Client: The target is a bacterial NTF2 fold domain-containing protein, and the binder is a nanobody.

Target sequence: MSYIAKITESIHYEVYKEYEAVLLKIKSSERIVIIGDFYGDVEKVIISPKEEYCIMAGCGVIVYYLKEPFAPYDYKKKTGQWKEWYRTGDIWIESVMLDRNNHLVVKMENGNISKIKLI

Starting nanobody: QVQLVESGGGLVQPGGSLRLSCAASGFTISGAFMYWVRQAPGKGPEWLSHMGIGDDKTKYTDSVKGRFTISRDNAKNTLYLQMNSLKPDDTAVYYCVALLIGYTLRYYWGQGTQVTVSS

Predicted complex (target, then binder):
């Protein structure tokens, strides 16, 4: 049984997976925050090059903004700390790609493509 | 300071049942990932069961699925493992383990409680 694994890292952050949950470590303070929770495994995690947000894709998409207060993710709440798309139903994300203009290109397994402005 | 204290172990006949308790102090168990881990003599640790943060998601290894049940009582800050249909192969020291959110990425371990299944 696997319990925790580092997924990716940037200058100021580390991202870990614990089963279906995604955790962020803020290196300067050693603070650990839950930033995502999926039905099934997270498939792709991207920290933006300027460390402005973290993209998580699996069954749906979560984008967590890397700014105070670093509120812990809770699927029951809506805040400015994160945004999410395609979280209802069985919408499977095939791939995501971040372009240089902070747009996220989302390809769904049904062939649909969406472009999302993140900032 | 974080402390985990297991109790409820003992000698039981095959087919019997035991309920293990883990009293936690220094943190709130509903805000941590909680685990039961066992270690039989001469073997590596086996991570048996997992309880997630906030929504009581549970996972079990195949060797105990359907026989063991992890649960918690947030008012008593206590984690439980109900063990039914015990087999000699379940003989081990059983540990309560926590991964706290908001602190370091390390596991905190209790001292363990011995379970012996023998006719």
């Amino acid at each position: 049984m696997s319990y925790i694994a580092k997924i990716t890292e940037s200058i100021h952050y580390e991202v870990y997976k614990e089963y279906e949950a995604v955790l962020l470590k803020i290196k300067s303070s050693e603070r650990i925050v839950i930033i995502g929770d999926f039905y099934g495994d997270v498939e792709k995690v991207i920290i933006s090059p300027k460390e402005e947000y973290c993209i998580m894709a699996g069954c749906g998409v979560i984008v967590y903004y890397l700014k105070e207060p670093f509120a812990p993710y809770d699927y029951k709440k809506k805040t400015g700390q994160w945004k999410e798309w395609y979280r209802t139903g069985d919408i499977w994300i095939e791939s995501v790609m971040l372009d240089r203009n902070n747009h996220l290109v989302v390809k769904m397994e049904n062939g649909n493509i969406s472009k999302i402005k993140l900032i | 300071q974080v402390q985990l204290v297991e109790s409820g172990g003992g000698l039981v006949q095959p087919g019997g049942s035991l309920r293990l308790s883990c009293a936690a102090s220094g943190f709130t168990i509903s805000g941590a990932f909680m685990y039961w881990v066992r270690q039989a003599p001469g073997k590596g640790p086996e991570w048996l069961s997992h309880m997630g943060i906030g929504d009581d998601k549970t996972k079990y290894t195949d060797s105990v699925k359907g026989r063991f049940t992890i649960s918690r009582d947030n008012a008593k800050n206590t984690l439980y493992l109900q063990m039914n249909s015990l087999k000699p192969d379940d003989t081990a020291v059983y540990y309560c383990v926590a991964l706290l959110i908001g602190y370091t990425l390390r596991y905190y371990w209790g001292q363990g409680t011995q379970v012996t299944v023998s006719s």

What is the site like?

Consultant: Target strands present hydrophobic Ala21, Leu23 and Ile32 alongside acidic Glu18 and Asp37, while loops add Tyr3, Ile4, Tyr19 and Glu20. Numbering is sequential along each chain, with no antibody scheme. All structures and effects here come from computation rather than experiment.

Client: What happens with Phe33→Arg and Ile101→Tyr in the nanobody?

Consultant: Phe33 in CDR1 rests on target Glu18, Ala21 and Leu23, and Ile101 in CDR3 on target Leu23 and Ile32. The candidate ranks far worse than the starting design, which remains the parent. No reliable pose emerges; perhaps this largely hydrophobic patch accommodates charge or extra bulk poorly.

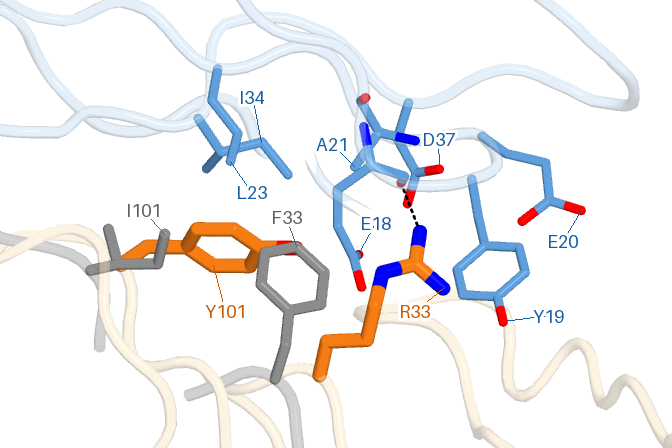
Phe33→Arg and Ile101→Tyr near target Glu18, Ala21 and Leu23, with old side chains gray, new ones orange and target residues blue. Throughout, dashed lines are the polar contacts of just the one model drawn; the discussion ignores those that don't recur across predictions.

Client: And Leu100→Phe with Leu105→Phe?

Consultant: In CDR3, Leu100 has no consistent contact, while Leu105 lies against target Tyr16 and Ile32. The pair is computed to be unfavorable. The complex cannot be modelled with confidence, so crowding by either ring is only a guess.

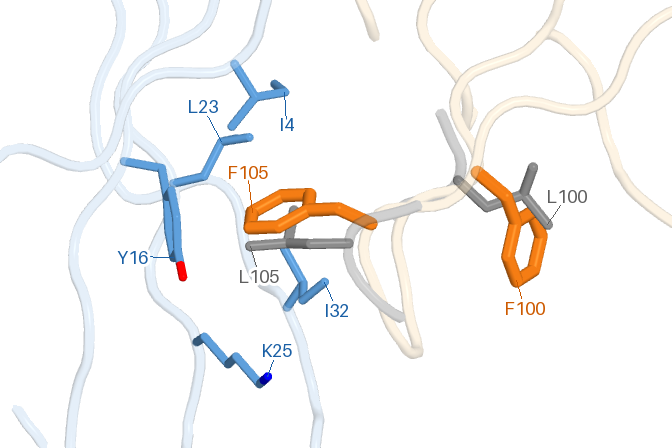
Leu100→Phe and Leu105→Phe with target Ile4, Tyr16 and Ile32.

Client: What about Phe33→Tyr with Leu105→Tyr?

Consultant: These replace the ring on target Glu18, Ala21 and Leu23 and the leucine on target Tyr16 and Ile32. The result ranks far worse, with no dependable pose. Burying hydroxyls without partners could be costly at either position.

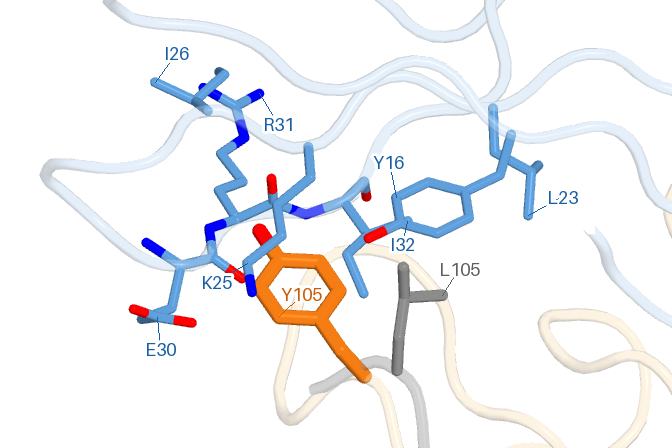
Leu105→Tyr, superimposed on the parent's pose, near target Tyr16, Lys25 and Ile32.

Client: How do Gly54→Ile and Leu100→Pro fare?

Consultant: Neither Gly54, in CDR2, nor Leu100 keeps steady contact with the target. This candidate ranks better and becomes the parent. Ile54 now reaches target Ile34, Asp37, Tyr73 and Tyr75, while Pro100 still has no regular partner. Covering unused surface with a hydrophobic side chain is a plausible reason, although proline may also help by shaping CDR3.

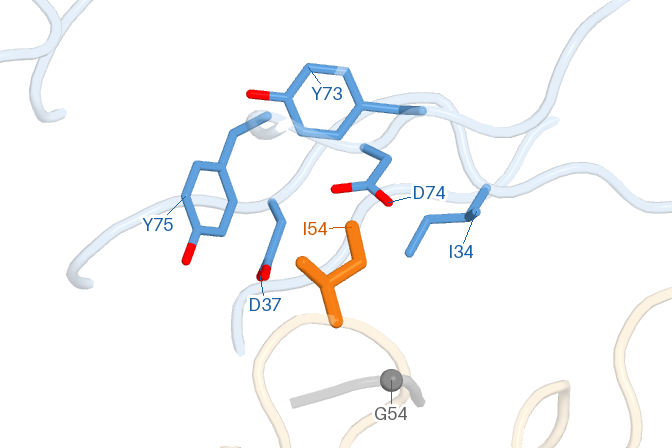
Gly54→Ile among target Ile34, Asp37, Tyr73 and Tyr75.

Client: What of His50→Met with Thr104→Pro?

Consultant: His50 in CDR2 hydrogen-bonds to target Glu18 and leans on it and Tyr19; Thr104 in CDR3 grazes target Glu30. The pair is computed to be strongly favorable, and both are carried forward. Met50 settles against target Tyr3 and Tyr19, and Pro104 brushes target Glu30 and Arg31. Target Ile32 gains packing from binder Leu99 and a backbone-to-backbone hydrogen bond with binder Tyr103, though binder Ile101 leaves target Leu23. Methionine may suit the aromatic surroundings, and proline may hold CDR3 in a shape that pairs with the target strand. Their shares cannot be separated.

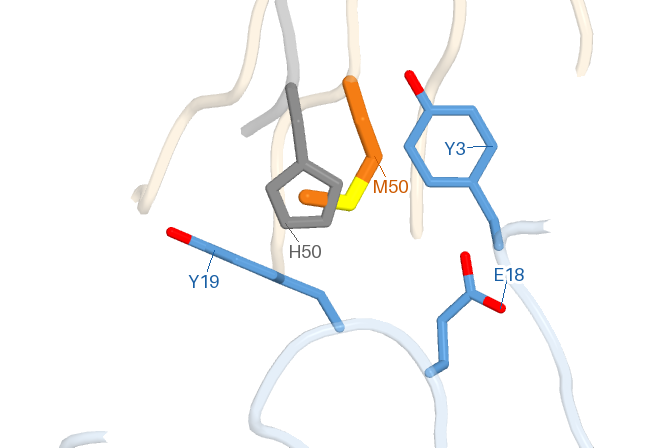
His50→Met beside target Tyr3, Glu18 and Tyr19.

Client: On that parent, what do Phe33→Tyr and Ile101→Tyr do?

Consultant: Phe33 still covers target Glu18, Ala21 and Leu23, and Ile101 now meets target Ile32 and Val33. The candidate ranks far worse and has no trustworthy pose. Both sites may prefer wholly nonpolar side chains, but neither mutation is seen alone.

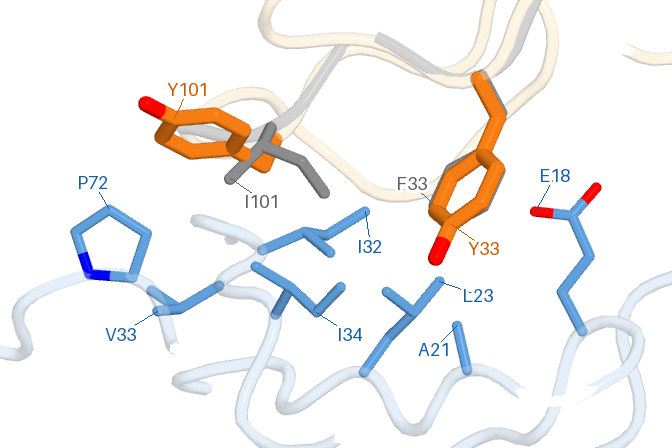
Phe33→Tyr and Ile101→Tyr with target Ala21, Leu23, Ile32 and Val33.

Client: And Pro104→Leu with Tyr107→Phe?

Consultant: Pro104 lightly touches target Glu30 and Arg31, and Tyr107 in CDR3 sits on target Ile4. Together the mutations are computed to be strongly unfavorable. Phe107 keeps that contact, and Leu104 skims target Glu30 and Ile32. Although binder Tyr35 gains a hydrogen bond to target Ser2, target Ile32 loses its bond to binder Tyr103 and its packing with Leu99. That fits a role for proline in setting the loop's shape.

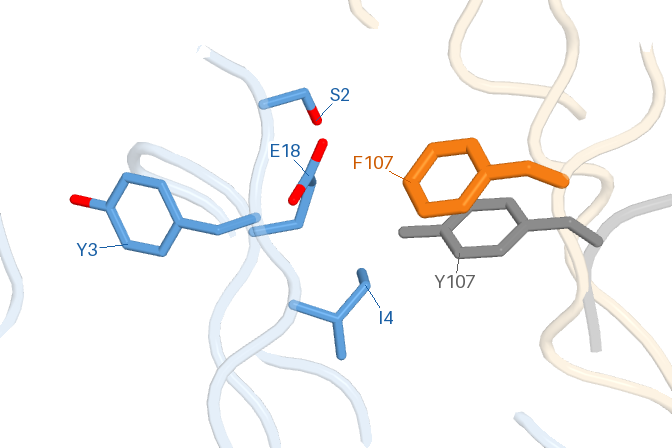
Tyr107→Phe near target Ser2, Tyr3 and Ile4.

Client: What about Gly52→Ser and Ile53→Val?

Consultant: Neither CDR2 residue has a lasting target contact in the parent. The candidate ranks worse. Ser52 grazes target Tyr19 and Val53 meets target Ile34, but binder Ile54 trades target Ile34 and Tyr75 for Ala21, and binder Lys57 loses its hydrogen bond to the backbone of target Phe38. Residues without contacts may matter by positioning their neighbors.

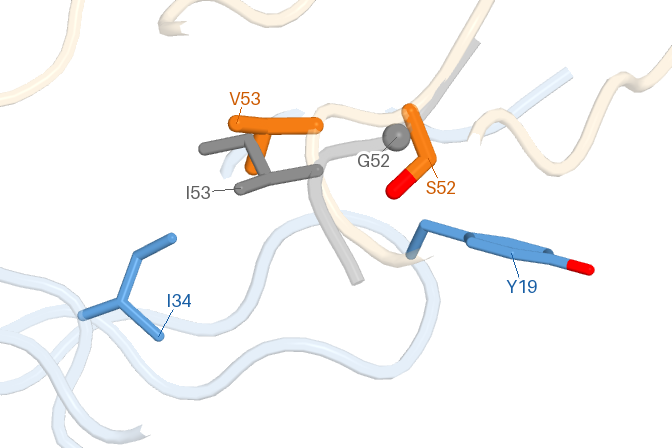
Gly52→Ser and Ile53→Val with target Tyr19 and Ile34.

Client: How about Asp55→Pro with Tyr103→His?

Consultant: Asp55 in CDR2 lies against target Tyr75 and hydrogen-bonds to it, while Tyr103 pairs its backbone with that of target Ile32. This combination ranks far worse. Pro55 has no stable contact, and His103 only brushes target Glu30 and Ile32. Binder Ile54, Leu99 and Leu105 also lose some packing, suggesting that both loops shift.

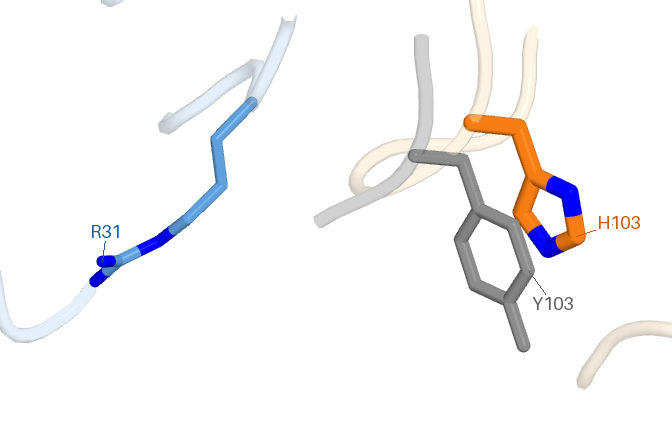
Tyr103→His beside target Arg31.

Client: What do Phe33→Trp and Lys59→Arg give?

Consultant: Phe33 occupies the target's Glu18, Ala21 and Leu23 patch, and Lys59 in CDR2 lies along target Met1 and Tyr19. The computed effect is strongly unfavorable, and the binder's placement is uncertain. Each mutation keeps the chemical class while adding size, so fit may be the problem.

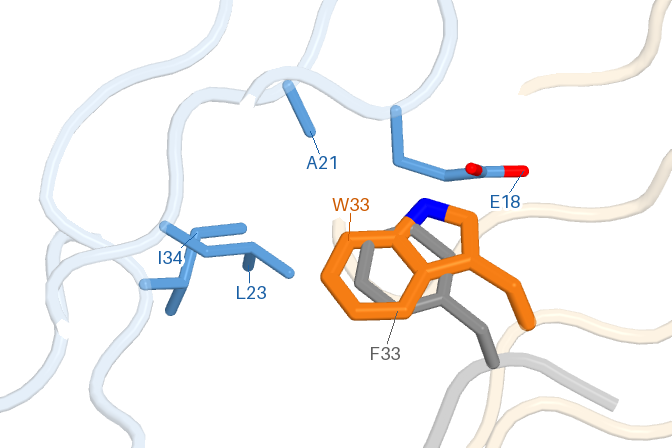
Phe33→Trp with target Glu18, Ala21, Leu23 and Ile34.

Client: And Ile101→Leu with Pro104→Tyr?

Consultant: Ile101 contacts target Ile32 and Val33; Pro104 just reaches target Glu30 and Arg31. The candidate ranks far worse. Leu101 moves to target Leu23 and Ile34, and Tyr104 rests on target Glu30. Binder Tyr103 gains packing against target Arg31, but its backbone bond to target Ile32 disappears, as does Leu99's contact there. The same losses accompany Pro104→Leu, which suggests that new side-chain contacts do not make up for disturbed strand pairing.

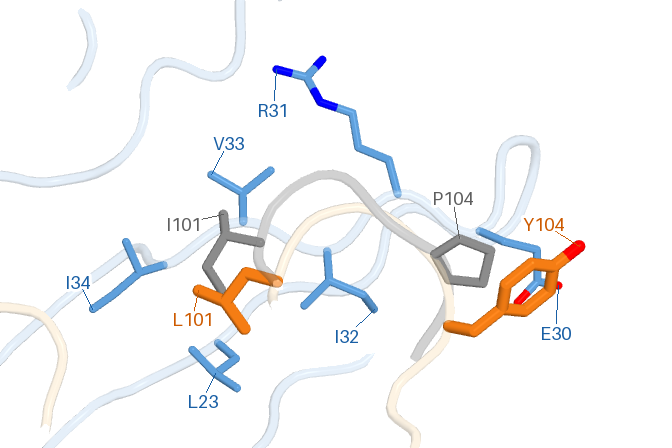
Ile101→Leu and Pro104→Tyr near target Leu23, Glu30, Ile32 and Ile34.

Client: What happens with Ile54→Val and Thr58→Ser?

Consultant: Ile54 nestles among target Ile34, Asp37, Tyr73 and Tyr75, and Thr58 in CDR2 grazes target Tyr19. Trimming both is computed to be strongly unfavorable. Val54 retains only target Asp37 and Tyr75, and Ser58 has no steady partner. Binder Lys59 gains a hydrogen bond to target Tyr19, but binder Lys57 lets go of target Tyr19 and Phe38. Valine may be too short to span its patch, though serine could contribute by loosening CDR2.

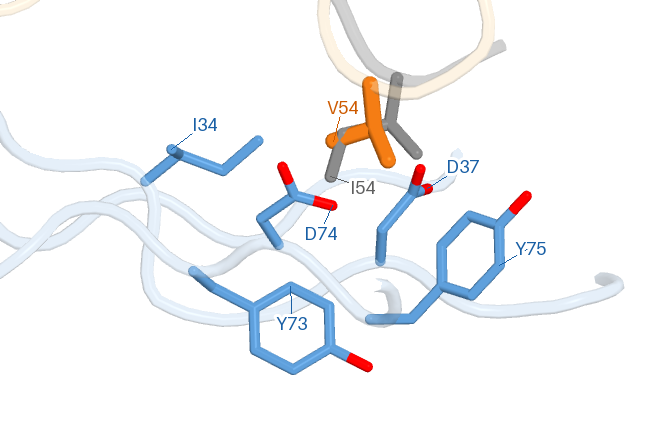
Ile54→Val among target Ile34, Asp37, Tyr73 and Tyr75.

Client: What about Lys59→Asp with Tyr107→Phe?

Consultant: Lys59 touches target Met1 and Tyr19, and Tyr107 touches target Ile4. This candidate ranks better and takes over as the parent. Asp59 sits against target Tyr3 and Tyr19, while Phe107 stays on target Ile4. These contacts do not clearly explain the gain. Since Phe107 is acceptable here, Pro104→Leu looks the likelier cause of the earlier drop when those mutations are paired.

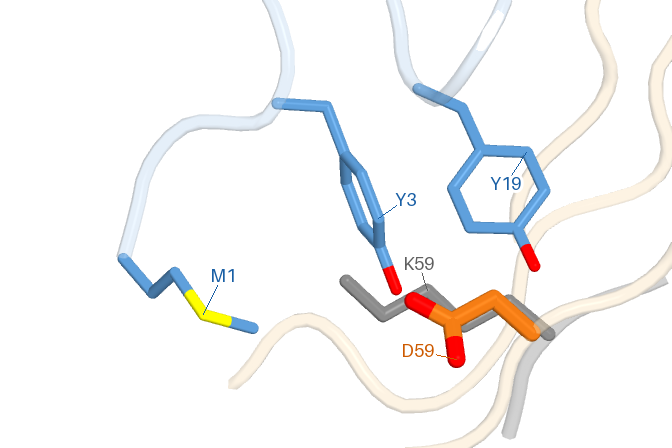
Lys59→Asp beside target Met1, Tyr3 and Tyr19.

Client: How do Tyr35→Trp and Leu105→Tyr compare with that parent?

Consultant: Tyr35 in CDR1 contacts target Tyr3 and hydrogen-bonds to target Glu18. Leu105 fits against target Ile4, Tyr16 and Ile32, with a backbone bond to target Glu30. The pair ranks far worse, without a reliable pose. Tryptophan lacks the hydroxyl that suits the glutamate, and every candidate with a ring at binder position 105 has fallen behind, so either could be responsible.

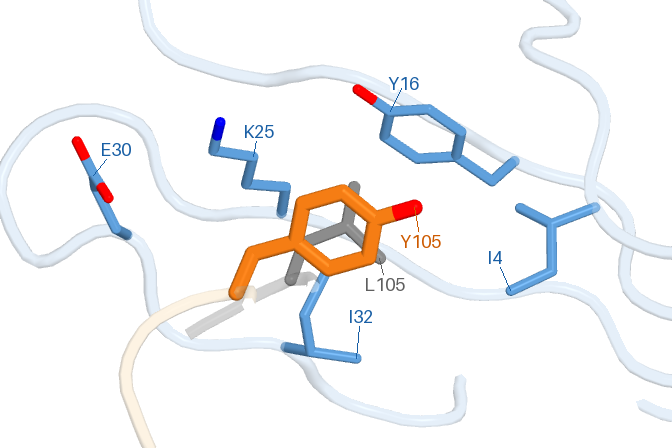
Leu105→Tyr with target Ile4, Tyr16, Glu30 and Ile32.

Client: And Gly102→Val with Phe107→Ile?

Consultant: The backbone of Gly102 in CDR3 hydrogen-bonds to target Arg31 and Ile32, and Phe107 covers target Ile4. The change is computed to be strongly unfavorable. Val102 merely skims target Ile32, and Ile107 shifts to target Tyr3, which loses binder Met50 and Asp59. Binder Leu99 and Ile101 pick up other contacts. Glycine probably permits a close backbone approach that branched valine hinders.

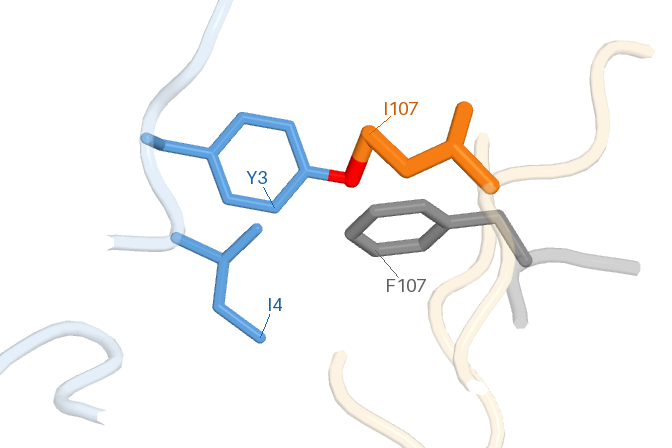
Phe107→Ile near target Tyr3 and Ile4.

Client: What of Phe33→Leu and Tyr35→Leu?

Consultant: Between them, these rings cover target Tyr3, Glu18, Ala21 and Leu23, with Tyr35 hydrogen-bonding to the glutamate. The candidate ranks far worse, and its pose is unresolved. Leucine offers neither a flat face nor a hydroxyl, so hydrophobicity alone seems insufficient for this pair.

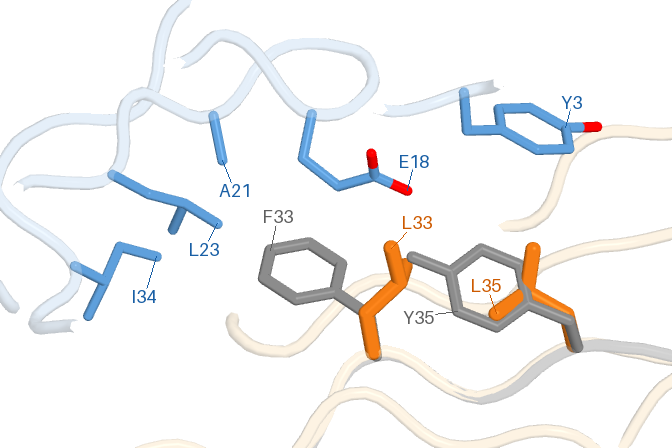
Phe33→Leu and Tyr35→Leu, superimposed on the parent's pose, with target Tyr3, Glu18, Ala21 and Leu23.

Client: What do Leu99→Phe and Gly102→Trp do?

Consultant: Leu99 in CDR3 presses on target Ile32, while Gly102 bonds through its backbone to target Arg31 and Ile32. The mutations are computed to be strongly unfavorable. No convincing pose is found; large rings might keep CDR3 away from the strand.

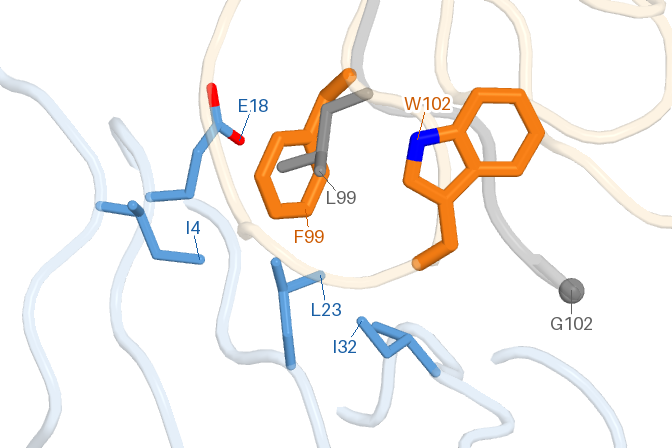
Leu99→Phe and Gly102→Trp near target Ile4, Glu18, Leu23 and Ile32.

Client: And Asp55→Phe with Leu99→Val?

Consultant: Asp55 touches and hydrogen-bonds to target Tyr75, and Leu99 meets target Ile32. This candidate ranks far worse, with no dependable pose to inspect. Phenylalanine cannot supply a side-chain hydrogen bond, and valine may lack leucine's reach, but both explanations are tentative.

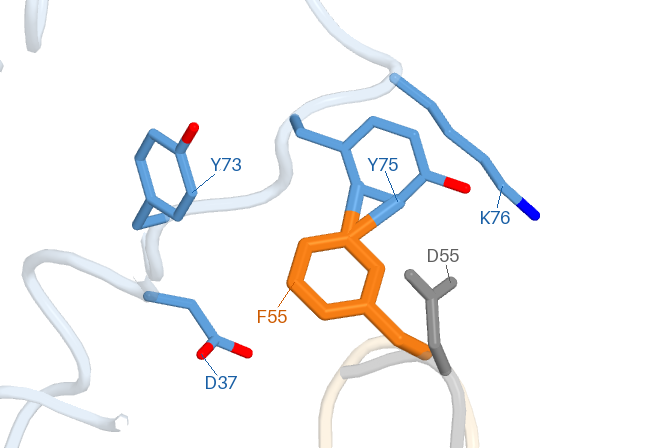
Asp55→Phe with target Asp37, Tyr73, Tyr75 and Lys76.

Client: Which design is best overall?

Consultant: The one carrying His50→Met, Gly54→Ile, Lys59→Asp, Leu100→Pro, Thr104→Pro and Tyr107→Phe. It ranks far better than the start, and its interface is predicted with confidence.

Its sequence: QVQLVESGGGLVQPGGSLRLSCAASGFTISGAFMYWVRQAPGKGPEWLSMMGIIDDKTDYTDSVKGRFTISRDNAKNTLYLQMNSLKPDDTAVYYCVALPIGYPLRFYWGQGTQVTVSS

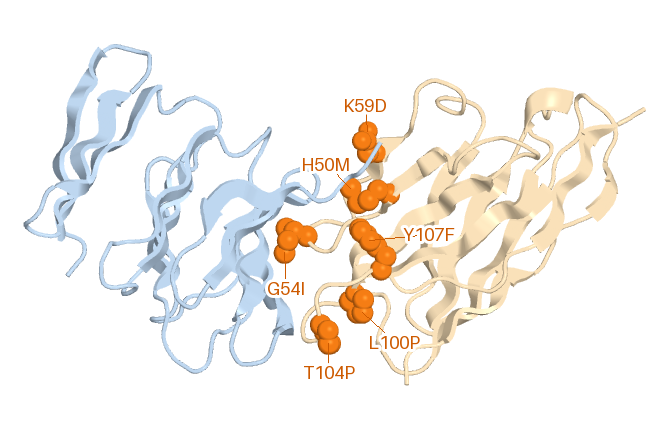
The whole final complex, with the target pale blue, the binder pale orange and side chains that differ from the start as orange spheres.

Client: So what does this target want from a binder?

Consultant: The predictions favor a CDR3 that pairs its backbone with the target strand from Glu30 to Ile32, through binder Gly102, Tyr103 and Leu105, with Pro104 probably holding the shape. The binder's aliphatic Leu99, Ile101 and Leu105 surround target Ile32, and a ring at binder position 107 covers target Ile4.

In CDR1, they favor Phe33 over target Ala21 and Leu23, and Tyr35 offering its hydroxyl to target Glu18. In CDR2, Met50 and Asp59 lie against target Tyr3 and Tyr19, and hydrophobic Ile54 spans target Ile34, Asp37 and Tyr75. Polar contacts complete that loop: binder Asp55 hydrogen-bonds to target Tyr75, and binder Lys57 forms salt bridges with target Glu20 and Asp37.

Because the mutations come in pairs, preferences at single positions remain inferences. With that limit, the predictions argue against replacing the binder's Phe33, Tyr35, Asp55, Gly102 or Pro104, shortening Ile54, or putting rings at 99, 101 or 105. Above all, they favor added packing that leaves the backbone pairing intact.